# Editing a minibinder against a NifU domain protein

The target, NIF system FeS cluster assembly NifU C-terminal domain-containing protein (possibly a single domain of it): MREKVEEVINKIRPSLQMDGGDIELIDVKDGVVKVMLKGACGSCPMSTMTLKMGVERAVKEAIPEVKEVIAI

The starting design, a 92-residue minibinder: SLLLMMKRFFRRWMRKLEEQAEKGNEEYIASAFTFHSYLFDLPKKDLKEIEELFERARGSKRKIRRVIRRFRRIVKRQLREMEREERRKARQ

Predicted starting complex, target first:
């Protein structure tokens, strides 16, 4: 599971980095994926949209067993 | 509202995408198509179409700009559908 989640994150990371942000995979446990949003992605009103509409959708599409993606 | 934020994000993102296409940054463009397809909740068939078109366009800035124009039309259609759905719910 962790390896597949990292693959998904790697596909979208260039997009986040171009906007001045980044994403780090922290943990995958019990269907919950924990990430850290860095830089511009980790602050401001856009962070929720990025996490829940972008990252979480991408992860759940690839790994249906994932229950949620949270930022720490 | 969420729809207004998505429309603003779409406009900013399209400018960035066109800028990077001029620079030949194909890695960013591929990532952006994938990420924004999920962000805008595009049908899987539309993402697959864009991915196939993009792979055939690799190496040609002109062809890549054409794929970007197609993707823009797809996202605009999705935003209009989301707006229509929002209005329908507001009438209930």

The site lies on the target's helices. One stretch, Lys11 to Asp19, offers nonpolar Ile12, Pro14, Leu16 and Met18. Another, Met46 to Glu61, runs from a methionine-rich patch past small Gly54 and Ala58, with charges at Arg57 and Glu61. The starting binder meets this surface mainly with its first two helices.

Every structure and change in binding here is a computer prediction, not an experimental observation. Each variant is built from, and compared with, the best design so far: the incumbent.

## Leu2 to Ile, Tyr38 to Val, Asp41 to Trp

Changing leucine 2 to isoleucine, tyrosine 38 to valine and aspartate 41 to tryptophan is predicted to be very harmful. Originally, Leu2 in helix 1 rests on target Met53, Tyr38 in helix 2 covers target Arg57, Ala58 and Glu61, and loop residue Asp41 meets that same arginine. The variant cannot be placed reliably on the target, so its contacts are unknown and no single edit can be blamed.

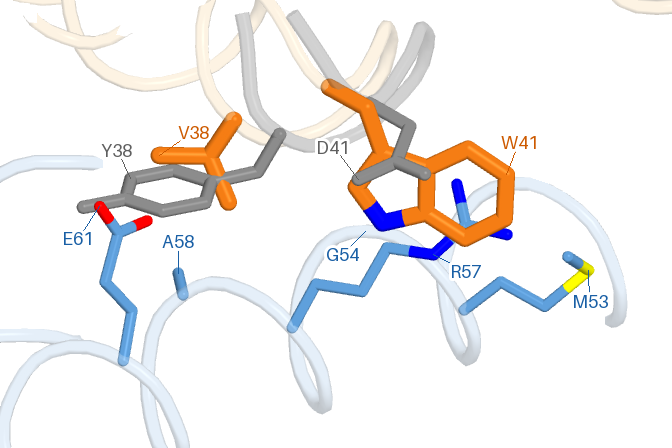
Tyr38 to Val and Asp41 to Trp near target Arg57 and Glu61, with old side chains gray, new ones orange and target residues blue. These views use one predicted model apiece and draw its polar contacts as dashes; only those that persist from model to model count as bonds in the text.

## Phe35 to Leu, Tyr38 to Phe, Leu39 to Val

Phenylalanine 35 to leucine, tyrosine 38 to phenylalanine and leucine 39 to valine, all in helix 2, give a better predicted binder that becomes the incumbent. Leu35 keeps target Ile12 and Leu16 but gives up Ser15, Thr50 and Gly54. Phe38 retains the tyrosine's contacts and adds target Gly54. Val39 leaves target Met49 and Met53 while keeping its backbone hydrogen bond to Arg57. Smaller side chains may let the helix sit more comfortably, though their contributions cannot be separated.

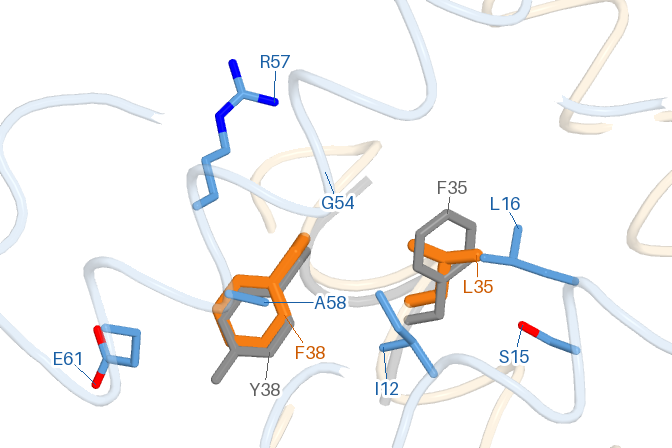
Tyr38 to Phe and Phe35 to Leu with target Ile12, Leu16, Gly54 and Arg57.

## Phe9 to Met

Phenylalanine 9 to methionine is predicted to be helpful and is carried forward. This helix 1 side chain shifts from target Ser47 and Thr50 to Thr50 and Leu51. Elsewhere, binder Leu35 gains target Ser15, and binder Lys16 loses its salt bridge to target Asp19. A flexible nonpolar chain plausibly fits here more easily than a rigid ring.

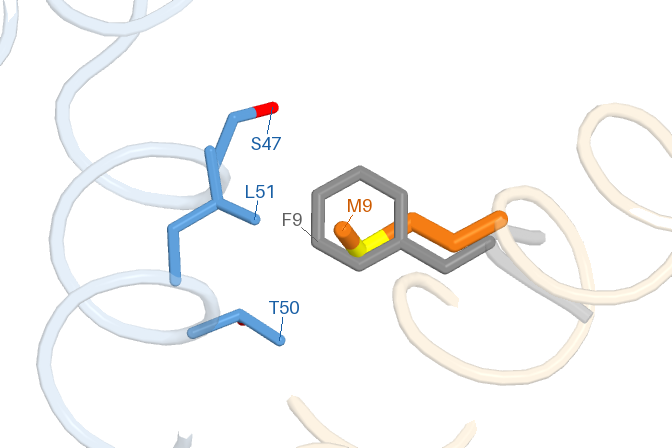
Phe9 to Met beside target Ser47, Thr50 and Leu51.

## Thr34 to Ile, Leu47 to Arg

With threonine 34 to isoleucine and leucine 47 to arginine, the design is a better predicted binder, and both edits stay. Thr34 in helix 2 only grazes target Ile12, whereas isoleucine lies against both Lys11 and Ile12. In helix 3, Leu47 has no lasting contact, but arginine forms a salt bridge with target Glu61. The gain could come from added nonpolar burial, charge pairing or both.

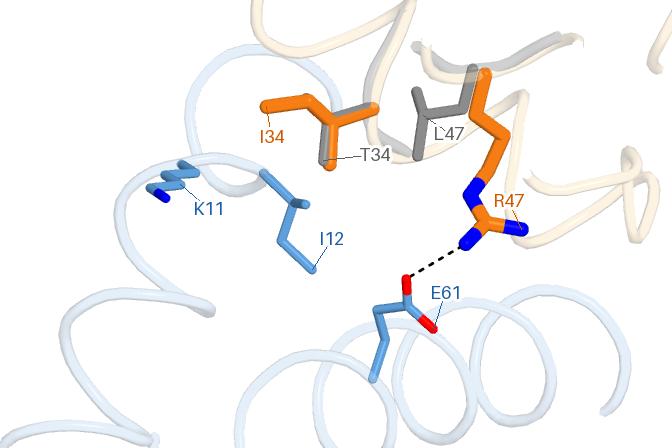
Thr34 to Ile and Leu47 to Arg with target Lys11, Ile12 and Glu61.

## Arg11 to Lys

Changing the binder's arginine 11 to lysine is predicted to be harmless but brings no gain, so the incumbent stands. Neither side chain engages the target consistently from this helix 1 position, and the positive charge is preserved.

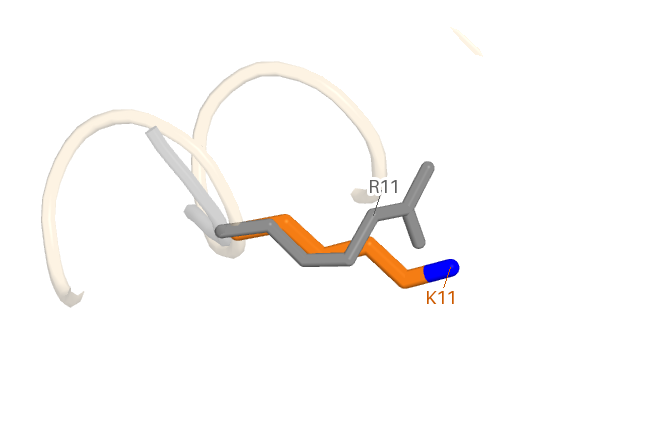
Binder Arg11 to Lys, with no target residue near enough to draw.

## His36 to Tyr, Asp41 to Gly

Histidine 36 to tyrosine with aspartate 41 to glycine makes a poorer predicted binder. Position 36 in helix 2 trades a faint contact with target Ser15 for one with Asp19. In the incumbent, Asp41 leans on target Arg57 and pairs with its charge, while glycine hardly reaches it. That loss, or a floppier loop, may outweigh a new salt bridge from binder Arg12 to target Asp19 and a hydrogen bond from binder Ser31 to target Ser15.

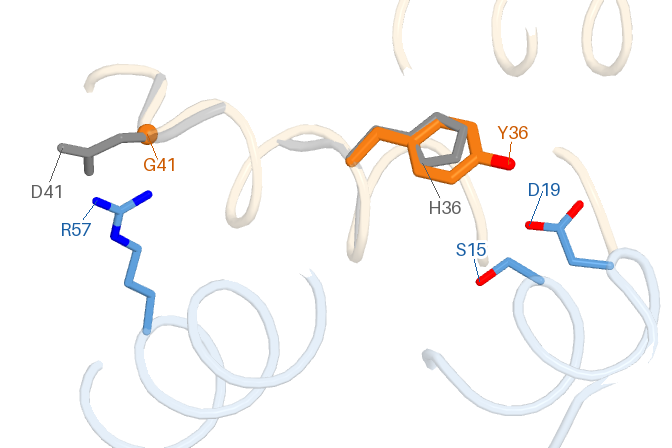
Asp41 to Gly and His36 to Tyr with target Ser15, Asp19 and Arg57.

## Lys48 to Glu, Glu51 to Ala

Lysine 48 to glutamate and glutamate 51 to alanine leave predicted binding about the same and are not kept. Neither helix 3 position holds the target before or after. Helix 1 contacts shuffle, with binder Met9 exchanging target Thr50 for Met46, to no evident net effect.

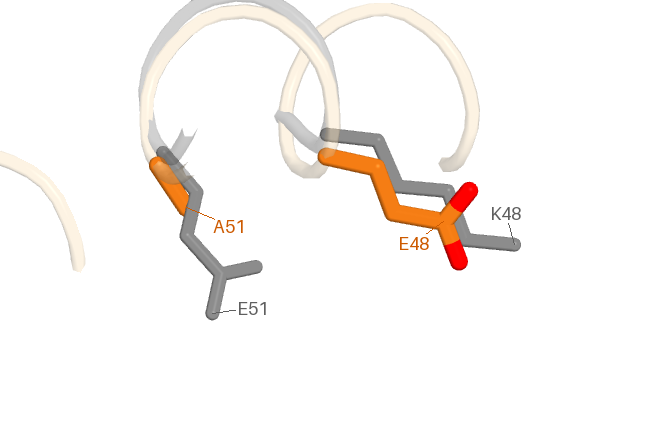
Lys48 to Glu and Glu51 to Ala, with no target residue within drawing range.

## Phe38 to Glu

Phenylalanine 38 to glutamate is predicted to be very harmful. Glutamate still lies against target Gly54, Arg57 and Ala58 and keeps the backbone hydrogen bond, but it brings a negative charge close to target Glu61. Binder Asp41 also loses its salt bridge to Arg57. A nearby arginine might seem to invite an acid, yet repulsion and the cost of burying a charge in place of a ring probably dominate.

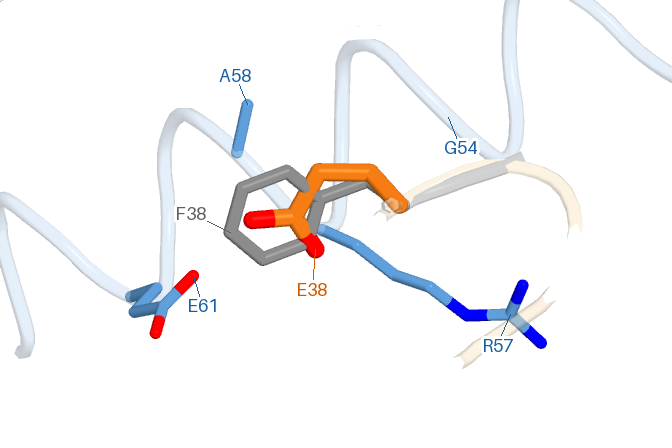
Phe38 to Glu among target Gly54, Arg57, Ala58 and Glu61.

## Met6 to Arg

Methionine 6 to arginine is predicted to be neutral, so methionine stays. Met6 in helix 1 just brushes target Thr50. Arginine reaches target Met49 but also approaches the like charge of Arg57. Neighboring binder residues gain contact with Met49 too, while others let go of target Thr50, Leu51 and Ile12. These changes may simply cancel.

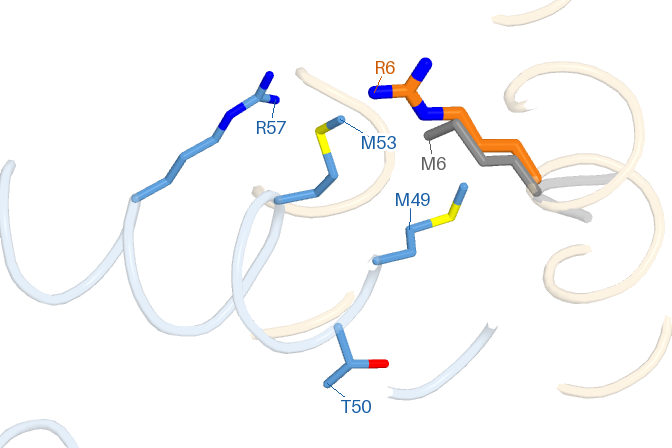
Met6 to Arg near target Met49, Thr50, Met53 and Arg57.

## Met9 to Leu

Methionine 9 to leucine yields a comparable predicted binder, leaving the incumbent in place. Leucine keeps target Thr50 but not Leu51. This suggests that the earlier gain at position 9 owes more to removing the ring than to reaching Leu51.

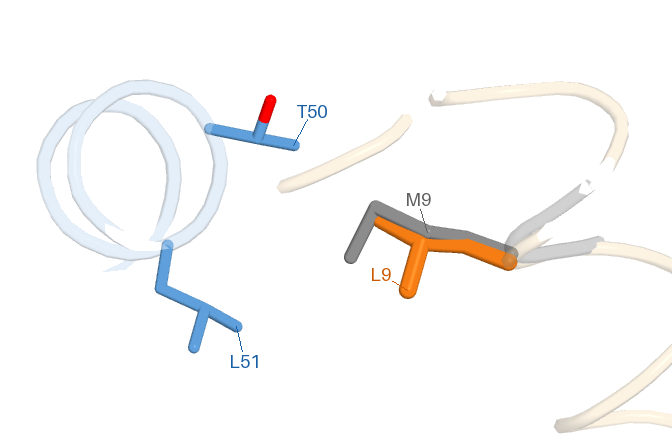
Met9 to Leu beside target Thr50 and Leu51.

## Ser1 to Asp, Leu2 to Tyr, Arg47 to Val

Combining serine 1 to aspartate, leucine 2 to tyrosine and arginine 47 to valine gives a much poorer predicted binder. Position 1 skims target Met46 either way, and Tyr2 replaces leucine's glancing contacts with a firmer one on target Met53. Val47 cannot form the salt bridge to target Glu61, and binder Ile34 slips off target Ile12. The missing bridge is a reasonable suspect, although the N-terminal edits may contribute.

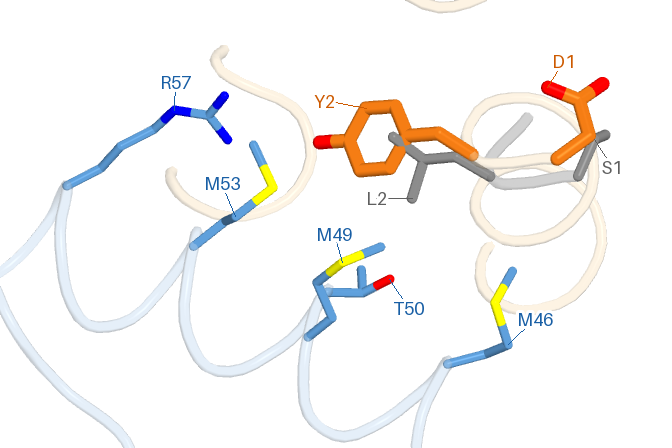
Leu2 to Tyr and Ser1 to Asp near target Met46, Met49 and Met53.

## Val39 to His

Valine 39 to histidine is predicted to be harmless, without displacing the incumbent. Histidine keeps the backbone hydrogen bond to target Arg57 and reaches Met49 and Met53, as the original leucine does. Helix 1 also gains contacts with those methionines, but others with target Thr50, Leu51 and Ile12 are lost across the interface. Extra bulk here seems to redistribute packing without improving it.

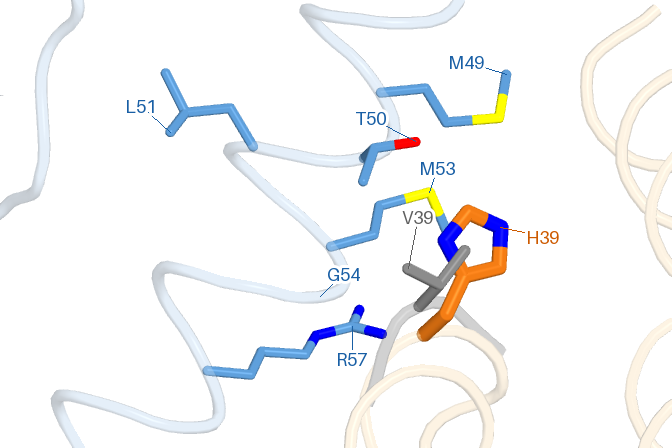
Val39 to His with target Met49, Met53 and Arg57.

## Ala32 to Ser, Glu55 to Lys

Together, alanine 32 to serine and glutamate 55 to lysine are predicted to be harmful. Position 32 in helix 2 stays at the fringe of target Ser15, and position 55 in helix 3 has no stable partner on the target. Binder Trp13 loses target Leu51, but that also happens in neutral variants, so the contacts do not explain this result.

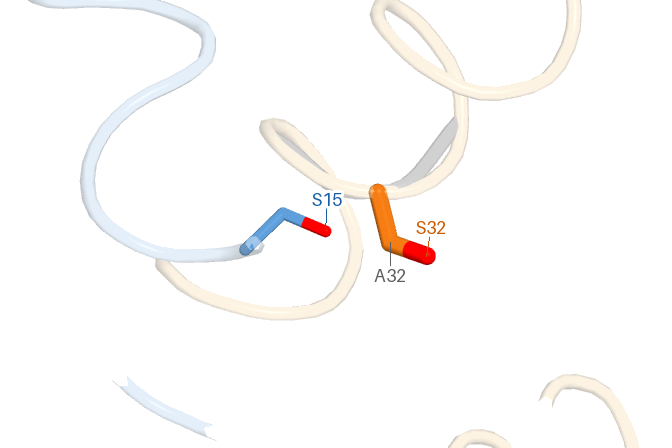
Ala32 to Ser beside target Ser15.

## Ser31 to Trp

Serine 31 to tryptophan produces a far poorer predicted binder. Ser31 in helix 2 nestles against target Pro14 and Ser15 and hydrogen-bonds to the backbone of Lys11, Ile12 and Ser15. No trustworthy bound arrangement emerges for the variant. Most likely, the large indole neither fits this close approach nor replaces the hydroxyl's bonds.

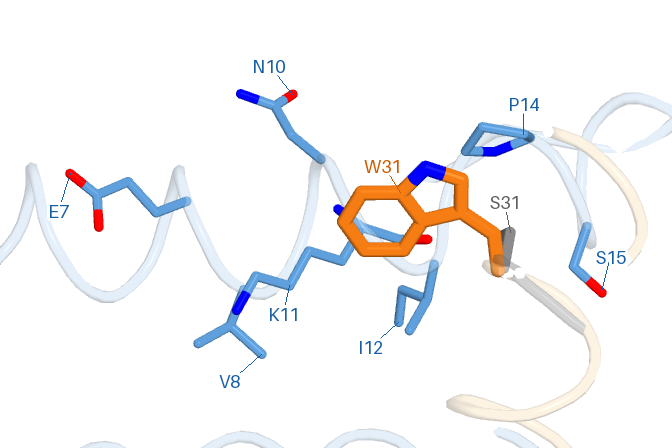
Ser31 to Trp, overlaid on the incumbent's pose, near target Lys11, Ile12, Pro14 and Ser15.

## Arg11 to Lys, Glu52 to Arg

Predicted binding is essentially unchanged by arginine 11 to lysine plus glutamate 52 to arginine, and neither is adopted. Both binder positions lack persistent target contacts before and after, which may be why even a charge reversal in helix 3 is tolerated.

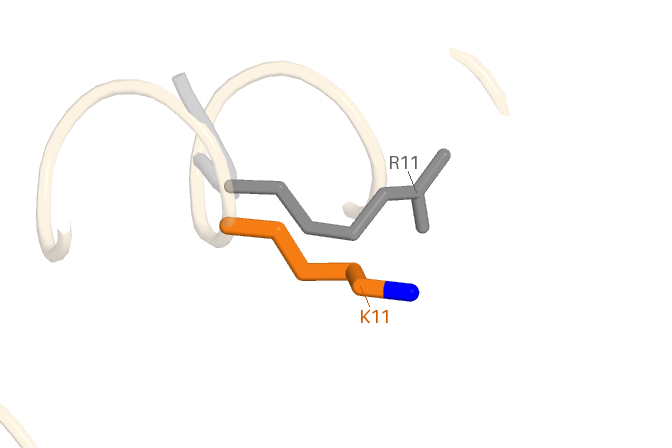
Binder Arg11 to Lys, with the target too distant to draw.

## Trp13 to Tyr, Tyr28 to Met, Arg47 to Lys

The variant with tryptophan 13 to tyrosine, tyrosine 28 to methionine and arginine 47 to lysine is a poorer predicted binder. Trp13 in helix 1 hydrogen-bonds to target Asp19 and rests on Leu51, while tyrosine scarcely reaches either. Met28 in helix 2 keeps target Met18 but drops Ser15. Lys47 preserves the bridge to target Glu61, and binder Lys16 regains one to Asp19, so the aromatic replacements look the likelier causes.

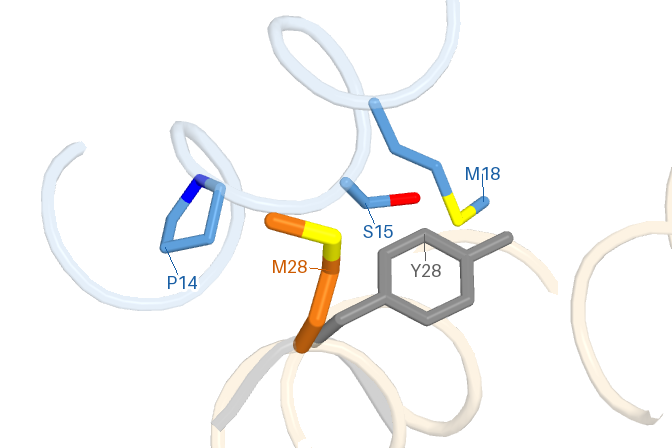
Tyr28 to Met with target Pro14, Ser15 and Met18.

## Lys16 to Met, Tyr28 to Trp, Ser31 to Phe

Changing lysine 16 to methionine, tyrosine 28 to tryptophan and serine 31 to phenylalanine is predicted to be severely harmful. In the incumbent, Lys16 and Tyr28 both touch target Met18, and Ser31 bonds to the target's backbone. The variant's placement is too uncertain to read contacts from. A ring at position 31 could be enough to explain this, judging by tryptophan there, but the other edits are untested alone.

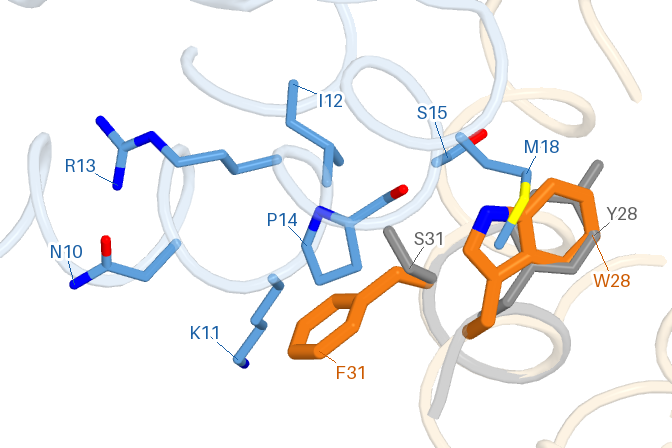
Ser31 to Phe and Tyr28 to Trp, overlaid on the incumbent's pose, near target Pro14, Ser15 and Met18.

## The resulting design

The best design is the incumbent formed by adding Ile34 and Arg47 to the earlier Leu35, Phe38, Val39 and Met9. It is a far better predicted binder than the start, and its interface is modelled with confidence.

Its sequence: SLLLMMKRMFRRWMRKLEEQAEKGNEEYIASAFILHSFVFDLPKKDRKEIEELFERARGSKRKIRRVIRRFRRIVKRQLREMEREERRKARQ

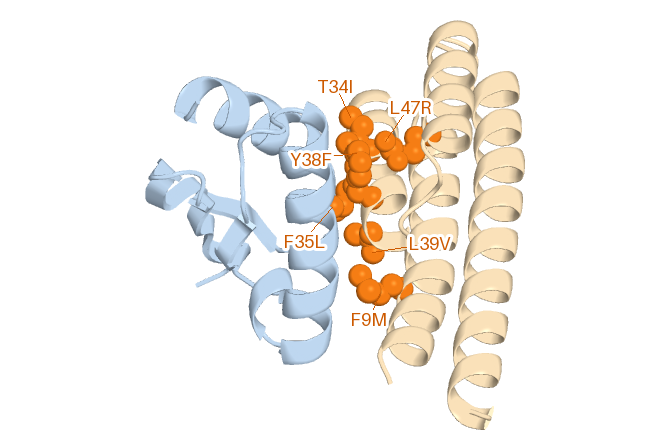
The whole final complex, with the target pale blue, the binder pale orange and side chains that differ from the start as orange spheres.

## What this target wants

The predictions favor an interface centered on binder helix 2. Position 31 suits a small hydrogen-bonding serine against the target's backbone. Position 38 suits an uncharged aromatic ring over target Gly54, Arg57 and Ala58. Between them, aliphatic Ile34 and Leu35 cover target Ile12, although each arrives alongside other edits. Position 39 is more forgiving, accepting valine or histidine.

In helix 1, the predictions prefer methionine or leucine to phenylalanine at position 9. Grouped edits give more tentative support for keeping binder Trp13 by target Asp19 and Tyr28 by target Ser15 and Met18. The same goes for complementary charges, with an acid at 41 facing target Arg57 and a base at 47 facing target Glu61.

The clearest things to avoid are bulk at position 31 and negative charge at 38. Extra contact with target Met49 and Met53 brings no predicted gain in these variants, nor do the edits at binder positions 11, 48, 51 and 52, which lie outside the interface.